# Fitting a nanobody to a winged helix-turn-helix protein

A surface that sets exposed hydrophobic side chains beside positively charged ones poses a double problem. A binder must cover the nonpolar groups closely, yet avoid stripping water from a charge without offering it a partner. The target here, a winged helix-turn-helix domain-containing protein from a Caulobacteraceae bacterium, has such a surface, and the binder is a 121-residue nanobody.

Target sequence: MPFVEPGETHHPNKPIGSKQCQQILSHLQSGRPITALEALNLYGIFRLASRIHDLKKNGIAIKSRDVETETGKKVSQYYID

Starting nanobody: QVQLQESGGGLVQAGGSLRLSCAASGTTVSTSSFGWYRQAPGKEREFVAAIMSDGSTDYADSVKGRFTISRDNAKNTVYLQMNSLKPEDTAVYYCAVLEKDRRTGRVRPYWGQGTQVTVSS

Predicted structure:
């Protein structure tokens, strides 16, 4: 089910979906990538992957990659080009 | 002042079970959202399970069907029942609660000190 507002097409930068989905979308649309711990610390979101899934179902082109932190730990990072 | 005290960790054989407890003070289990995270050596702290204030739950795919999060509102305690344990479950397990930070007004996690779980093969 789409979370985009009426108007037949998704408009970039318009909020969609639940509050948590809107927080994540706004973060990504500002050009910043996000990890699960960042979503928890910044927005109080326990399961980032579920919010990313919801956003993708609504037509948002979110990409992911595995990155290493400065301490050598591997994490999934989400972003929009 | 929010305080979380984890207990129940230890050494267990693969296939075994443990129950972790998170005793809370300065916050109310029935009205707050709680989560369990774990951190294995060389890895970032990762989500395990959550129980929301409304009682709904969520789990990481790697633990679904084996772990159960629950709460006892009278004891103000959250639990993680861990069954069918595997060596890859070896980690320090942390309890977290979401509460507003008094300085910023933003909801953020407050963490316990962690409890070690070691699963031997």
């Amino acid at each position: 089910m789409p979370f985009v507002e009426p108007g037949e097409t998704h408009h970039p930068n318009k909020p969609i979906g639940s509050k948590q989905c809107q927080q994540i979308l706004s973060h990504l649309q500002s050009g910043r990538p996000i990890t699960a711990l960042e979503a928890l610390n910044l927005y109080g979101i326990f399961r980032l992957a579920s919010r990313i899934h919801d956003l993708k179902k609504n037509g948002i082109a979110i990409k992911s990659r595995d990155v290493e932190t400065e301490t050598g730990k591997k994490v999934s990072q989400y972003y929009i080009d | 002042q929010v305080q979380l005290q984890e207990s129940g960790g230890g050494l267990v054989q693969a296939g075994g079970s443990l129950r972790l407890s998170c005793a809370a003070s300065g916050t109310t289990v029935s009205t707050s959202s709680f989560g369990w995270y774990r951190q294995a050596p060389g890895k970032e702290r990762e989500f395990v399970a959550a129980i929301m204030s409304d009682g709904s739950t969520d789990y990481a795919d790697s633990v679904k069907g084996r772990f159960t999060i629950s709460r006892d509102n009278a004891k103000n305690t959250v639990y993680l029942q861990m069954n069918s344990l595997k060596p890859e479950d070896t980690a320090v397990y942390y309890c977290a609660v979401l509460e507003k930070d008094r300085r910023t007004g933003r909801v953020r996690p407050y963490w316990g000190q962690g409890t070690q779980v070691t699963v031997s093969s």

All structures and all gains, losses and ties described here are computed estimates, not measurements. Residues are numbered sequentially along each chain rather than by an antibody scheme.

In the starting model, target Phe46 is surrounded by the binder's Tyr37, Phe47, Ala50, Met52 and Leu98, while target Leu40 meets binder Tyr37, Pro109 and Trp111. Target Arg47 forms salt bridges with binder Asp58 and Asp61. Each trial mutates the best design so far, the incumbent, and is judged against it.

## Trial 1: D58E

The CDR2 mutation D58E is predicted to stabilize binding. Asp58 pairs with target Arg47, whereas glutamate, one methylene longer, lies against Arg47 and forms its salt bridge with target Arg51. The extra reach probably helps by engaging both arginines. This variant becomes the incumbent.

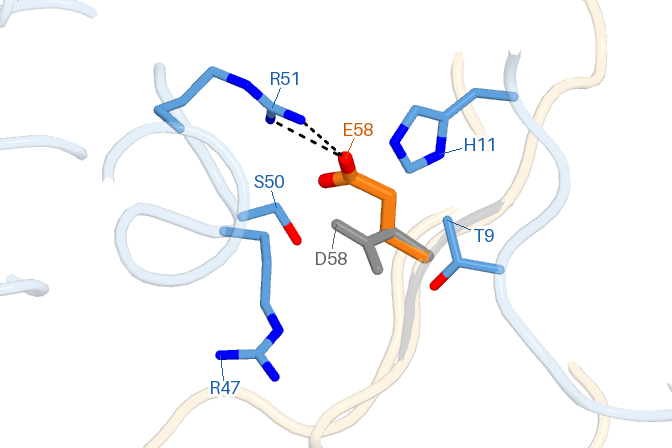
D58E near target Arg47, Ser50 and Arg51, with the old binder laid onto the new pose, the old side chain gray, the new one orange and target residues blue. Dashes in these pictures mark polar contacts in a single prediction; the description keeps to bonds found in a majority of the models.

## Trial 2: L98A

With L98A in CDR3, the nanobody is predicted to bind more weakly than the incumbent. Alanine still touches target Gly44 and Phe46, as leucine does, but the binder shifts, bringing its Ser33 against target Phe46 and its Glu44 against target Thr69. These additions apparently do not repay the lost hydrophobic bulk, and Leu98 stays.

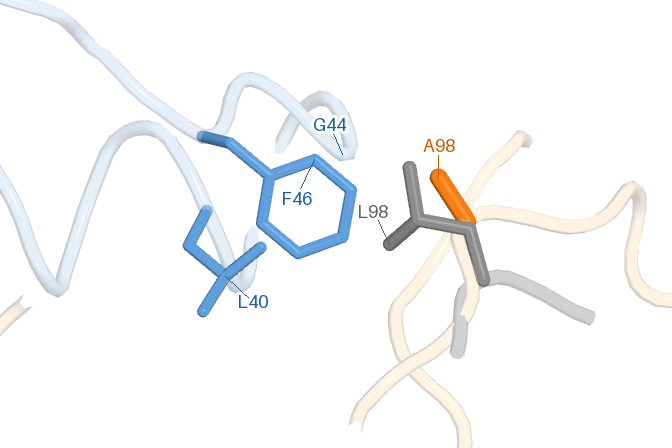
L98A beside target Leu40, Gly44 and Phe46.

## Trial 3: P109L

Between the CDR3 variant P109L and the incumbent, the predicted advantage goes to the incumbent by a wide margin. Pro109 rests on Leu40 and Asn41 of a target helix. Leucine keeps only the Leu40 contact, although binder Leu98 now reaches that residue too. Proline's compact ring and constrained backbone may provide a fit that a larger hydrophobic group cannot.

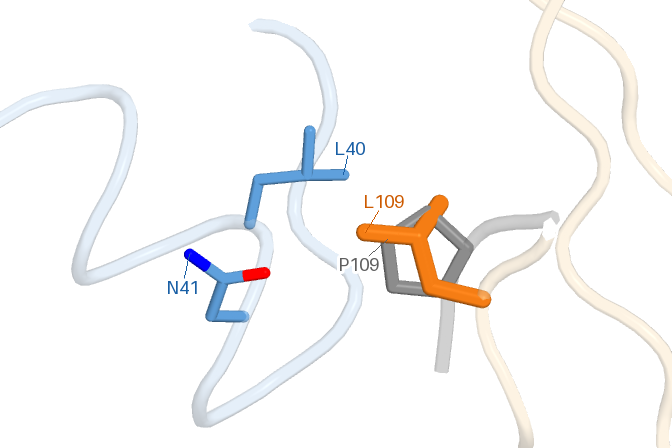
P109L beside target Leu40 and Asn41.

## Trial 4: E58D and R106K

With E58D and R106K in place, predicted binding falls. Asp58 gives up the bridge to target Arg51 for a bridge to Arg47 and a hydrogen bond to Ser50. In CDR3, Lys106 loses arginine's glancing contact with target Leu42. The shorter acid is the likelier cause, since it reverses trial 1, but this pair alone cannot separate the effects.

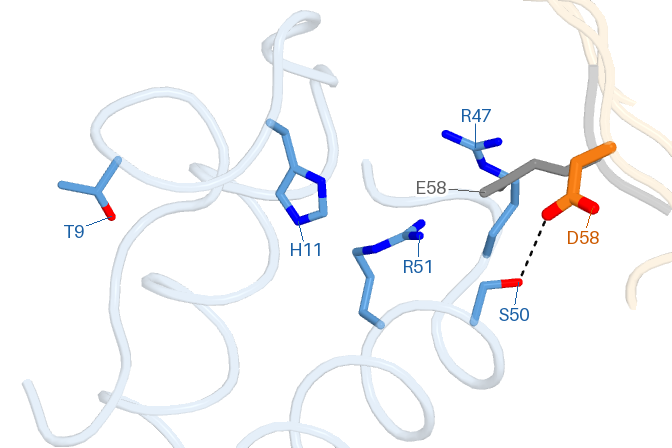
E58D near target Arg47, Ser50 and Arg51.

## Trial 5: S56K and E58R

The CDR2 variant carrying S56K and E58R may well bind far less tightly than the incumbent, according to the prediction. Ser56 has no stable contact to lose, but Glu58 pairs with target Arg51. The variant cannot be placed reliably, so its contacts are unknown. Repulsion is a plausible cause, as an acid is removed and two positive charges are added near the target's arginines.

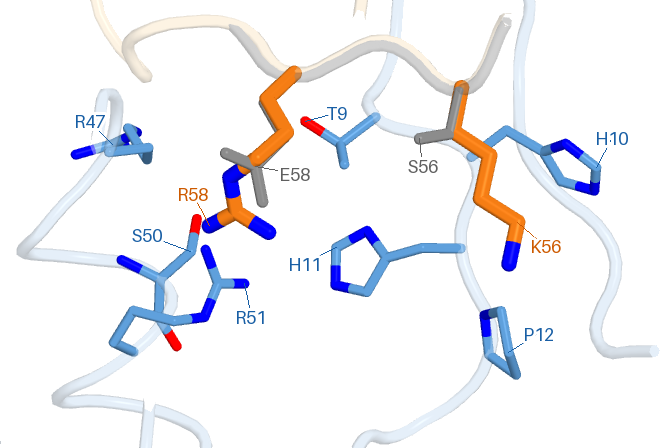
S56K and E58R laid onto the earlier design's pose, near target His11, Arg47 and Arg51.

## Trial 6: E58L

One would expect the E58L variant to bind more weakly than the incumbent. Where glutamate engages target Arg47 and Arg51, leucine makes no lasting contact. A nonpolar side chain cannot form the salt bridge, and here it seems to find no useful packing in exchange.

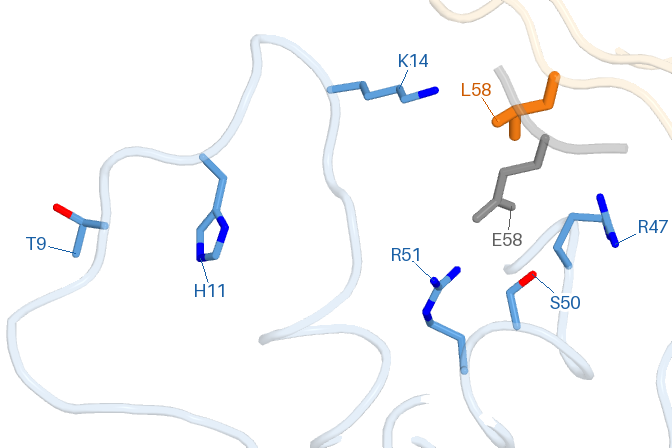
E58L near target His11, Arg47 and Arg51.

## Trial 7: P109R

P109R is predicted to be strongly destabilizing for binding. The proline that sits against target Leu40 and Asn41 is gone, and no dependable arrangement of the complex emerges. Together with P109L, this suggests that the position suits a small, rigid residue better than a long, flexible one, whether charged or not.

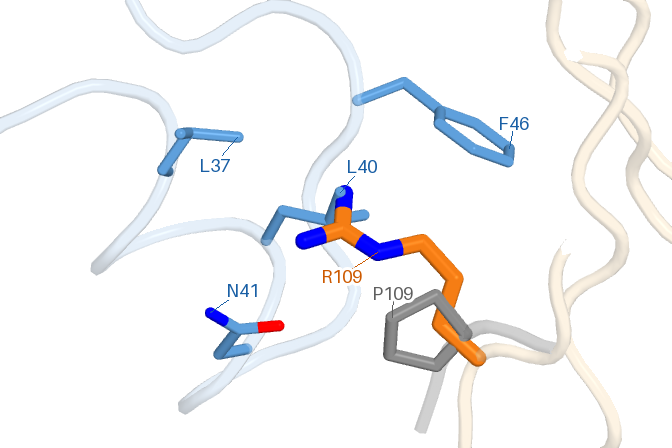
P109R laid onto the earlier design's pose, near target Leu37, Leu40, Asn41 and Phe46.

## Trial 8: T57R and E58Y

The binder with T57R and E58Y in CDR2 is computed to bind far more weakly than the incumbent. Position 57 has no steady partner before or after. Tyr58 still leans on target Arg47, but the Arg51 bridge disappears and the binder moves. Loss of the acid probably contributes, although the added positive charge or the bulky ring could share the blame.

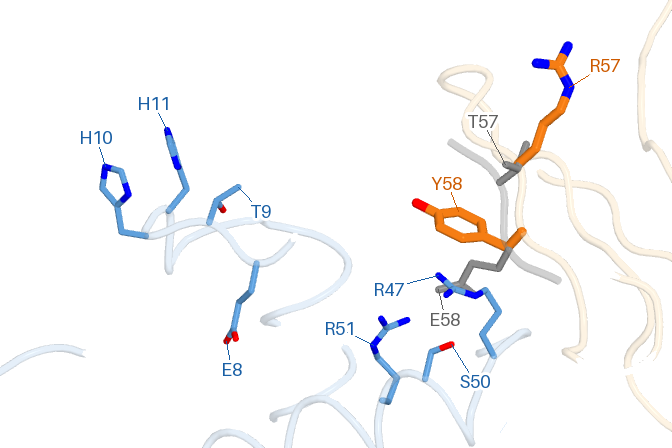
T57R and E58Y near target Thr9, His11, Arg47 and Arg51.

## Trial 9: F34P

Set against F34P in CDR1, the incumbent holds a large predicted advantage. Binder Phe34 only grazes target Phe46, yet the proline variant has no trustworthy docked position. So slight a contact hardly explains the loss. More likely, proline disturbs the nanobody's local fold, since it restricts the backbone and lacks an amide hydrogen.

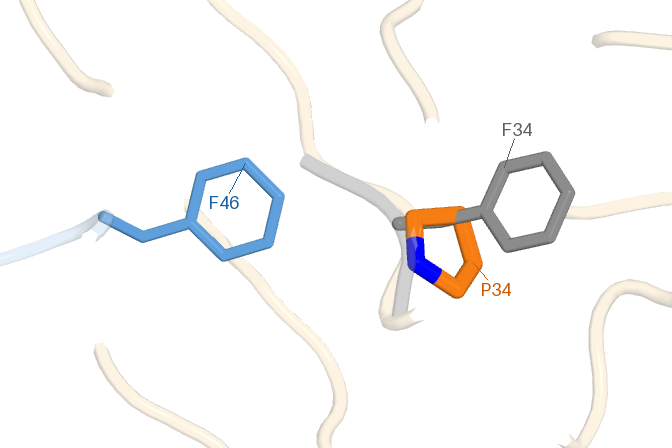
F34P laid onto the earlier design's pose, beside target Phe46.

## Trial 10: S33Y

With S33Y in CDR1, predicted binding falls steeply. Ser33 just brushes target Phe46, and the tyrosine variant is placed too uncertainly to assign contacts. Because binder side chains already surround that target ring, there may be no room for another large aromatic group.

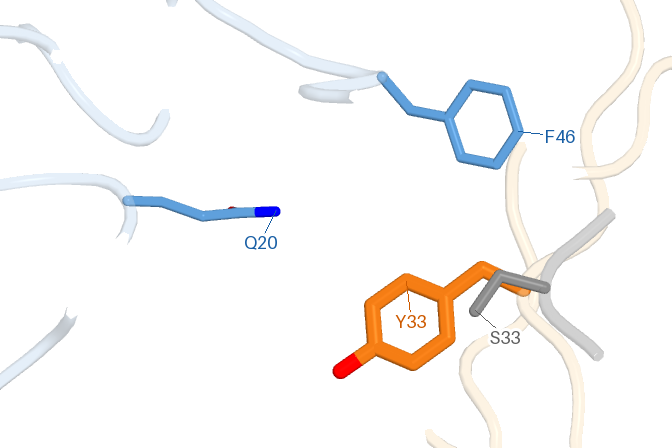
S33Y near target Gln20 and Phe46.

## Trial 11: V107P

As modelled, the CDR3 variant V107P may well bind as tightly as the incumbent. Valine and proline both make only marginal contact with target Asn41. This part of the loop appears to accept proline's constraint without profiting from it, and Val107 is kept.

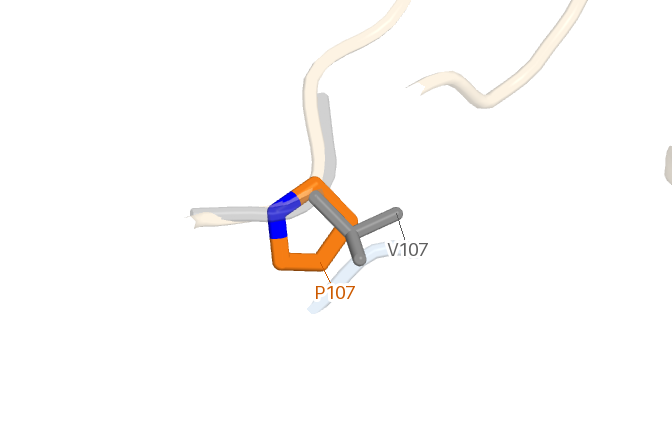
V107P, with no target residue close enough to be drawn.

## Trial 12: Y59R

One would expect Y59R, in CDR2, to leave binding about as tight as the incumbent's. Both tyrosine and arginine hydrogen-bond to target Arg47 through the binder's backbone. A main-chain bond can survive a very different side chain, which probably explains the tie. The mutation is not carried forward.

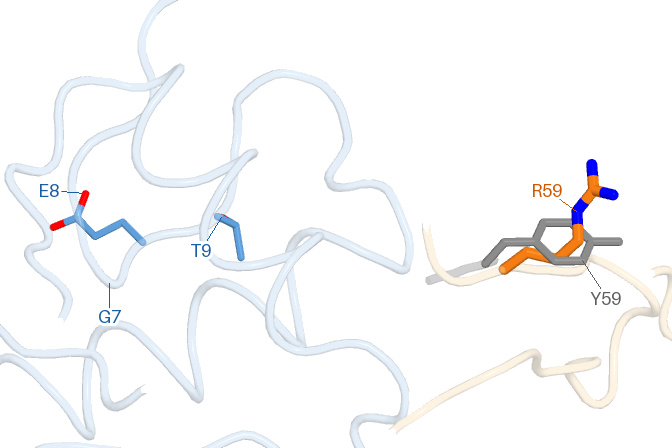
Y59R near target Gly7, Glu8 and Thr9.

## Trial 13: R106K

R106K on its own is predicted to be neutral for binding. The faint contact with target Leu42 disappears at no evident cost, and the incumbent stands. This isolates one half of trial 4 and supports E58D as the source of that loss.

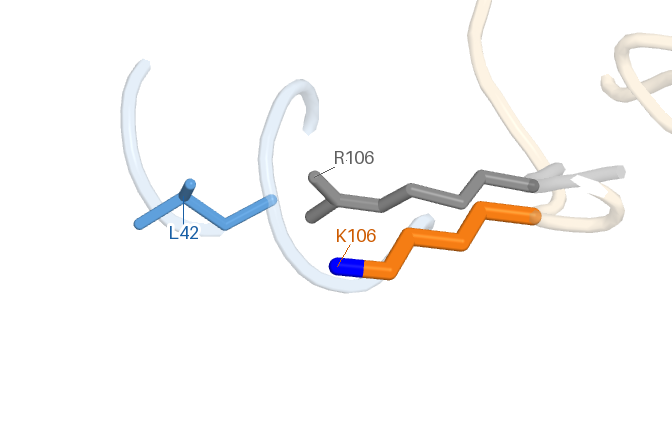
R106K near target Leu42.

## Trial 14: L98P

The L98P binder is predicted to bind much more weakly than the incumbent. Proline touches target Gly44 and Phe46 just as leucine does, so the contacts alone do not explain the result. Like alanine, it offers less nonpolar bulk, and it may also distort the base of CDR3.

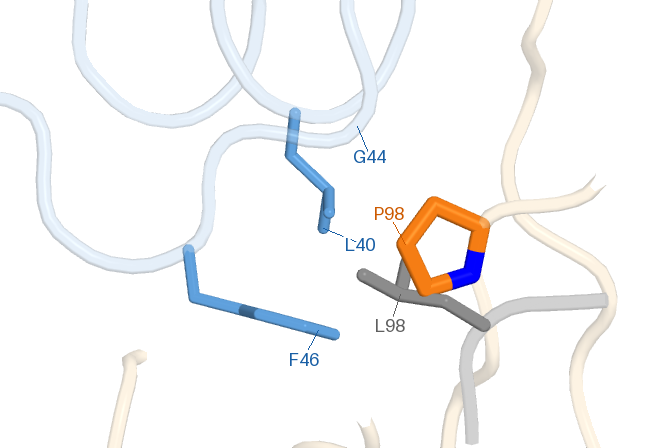
L98P beside target Leu40, Gly44 and Phe46.

## Trial 15: T57H and R106I

When T57H and R106I are tried together, the predicted advantage lies with the incumbent. Neither threonine nor histidine at 57 holds a target contact, and Ile106 loses only the light touch on target Leu42. R106K loses that touch without penalty, so the contacts leave this decline unexplained, and neither mutation can be singled out.

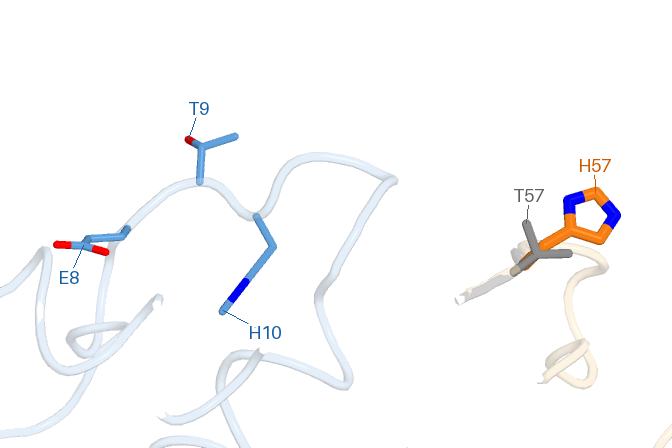
T57H near target Glu8, Thr9 and His10.

## Trial 16: E58Q

With E58Q in place, computed binding drops. Glutamine lacks the bridge to target Arg51 and only skims target Phe46 and Arg47. The binder also shifts, and its Tyr37 loses a hydrogen bond to the backbone of target Phe46. Since glutamine nearly matches glutamate in size, this is the clearest indication that charge matters at 58 as well as reach.

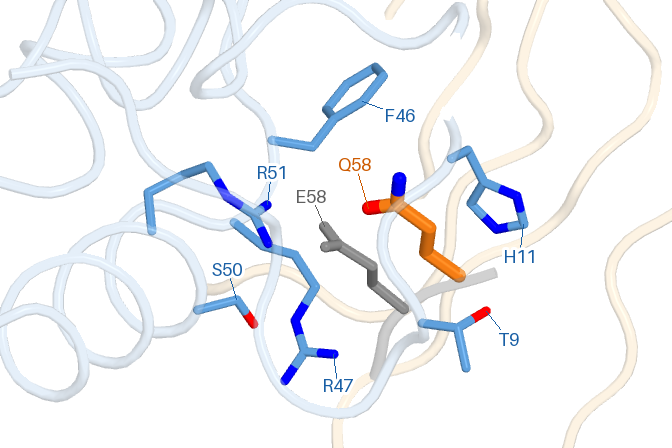
E58Q near target Phe46, Arg47 and Arg51.

## Trial 17: F34L

The prediction for F34L is that it may well bind as tightly as the incumbent. Leucine, like phenylalanine, scarcely meets target Phe46. The aromatic ring thus seems dispensable, consistent with a backbone problem in the proline variant. Phe34 is retained.

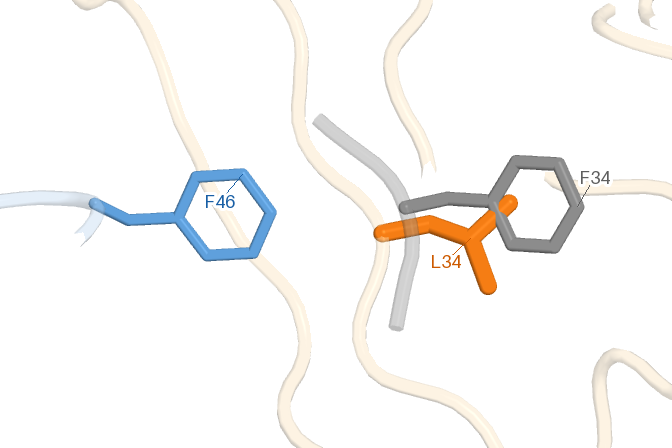
F34L beside target Phe46.

## Trial 18: T57L and Y59Q

One would expect the variant with T57L and Y59Q to bind about as tightly as the incumbent. Position 57 again finds no regular partner, and Gln59 preserves the main-chain hydrogen bond to target Arg47. The unchanged contacts fit the tie, and neither mutation is kept.

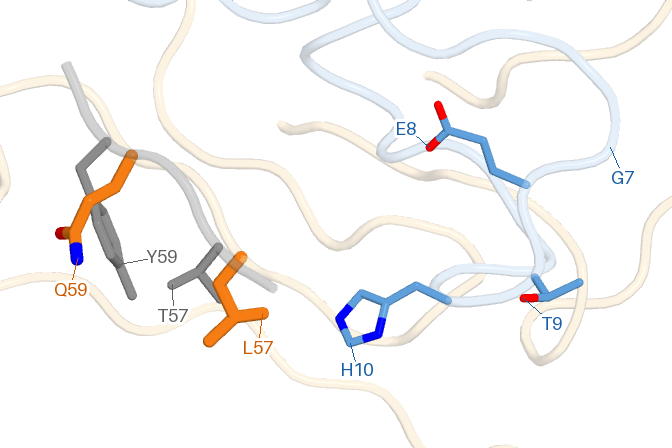
T57L and Y59Q near target Gly7, Glu8, Thr9 and His10.

## Trial 19: Y59F and L98I

Together, Y59F and L98I are predicted to stabilize binding. Phe59 keeps the backbone bond to target Arg47 and, without tyrosine's hydroxyl, settles against target Gly7. Ile98 retains leucine's contacts with target Gly44 and Phe46, offering the same bulk with different branching. The gain could come from the new ring contact, a closer fit at 98, or both, as neither mutation is tested alone. Both are carried forward.

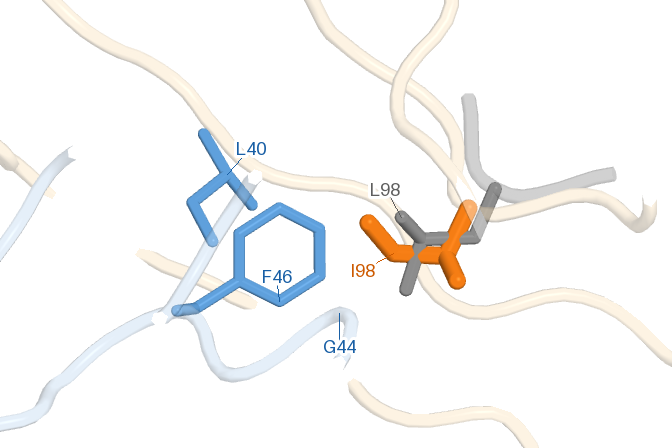
L98I beside target Leu40, Gly44 and Phe46.

## The design with D58E, Y59F and L98I

The best design overall combines D58E, Y59F and L98I. It is predicted to bind far better than the starting nanobody, although confidence in its modelled interface is only moderate.

Final sequence: QVQLQESGGGLVQAGGSLRLSCAASGTTVSTSSFGWYRQAPGKEREFVAAIMSDGSTEFADSVKGRFTISRDNAKNTVYLQMNSLKPEDTAVYYCAVIEKDRRTGRVRPYWGQGTQVTVSS

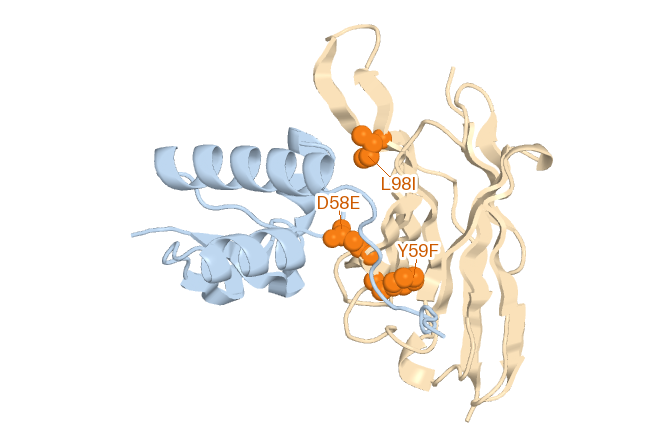
The whole final complex, with the target pale blue, the binder pale orange and the side chains from D58E, Y59F and L98I as orange spheres.

## What this target wants from a binder

The predictions favor close nonpolar cover for target Phe46 and Leu40, supplied by binder Tyr37, Phe47, Ala50, Met52, Ile98, Pro109 and Trp111. Of these, only 98 and 109 are varied: the first favors a full-sized branched aliphatic side chain, and the second favors proline over leucine or arginine.

At target Arg47 and Arg51, the predictions favor glutamate at binder position 58, which has both the charge and the length to pair with Arg51 while binder Asp61 pairs with Arg47. Position 59 bonds through its backbone and accepts varied side chains, with phenylalanine adding a contact to target Gly7.

The changes to avoid, by these predictions, are shortening or removing the acid at 58, shrinking 98, placing tyrosine at 33, and introducing proline at 34 or 98. Mutations at the binder's peripheral positions 57, 106 and 107 bring no predicted gain in the variants tried.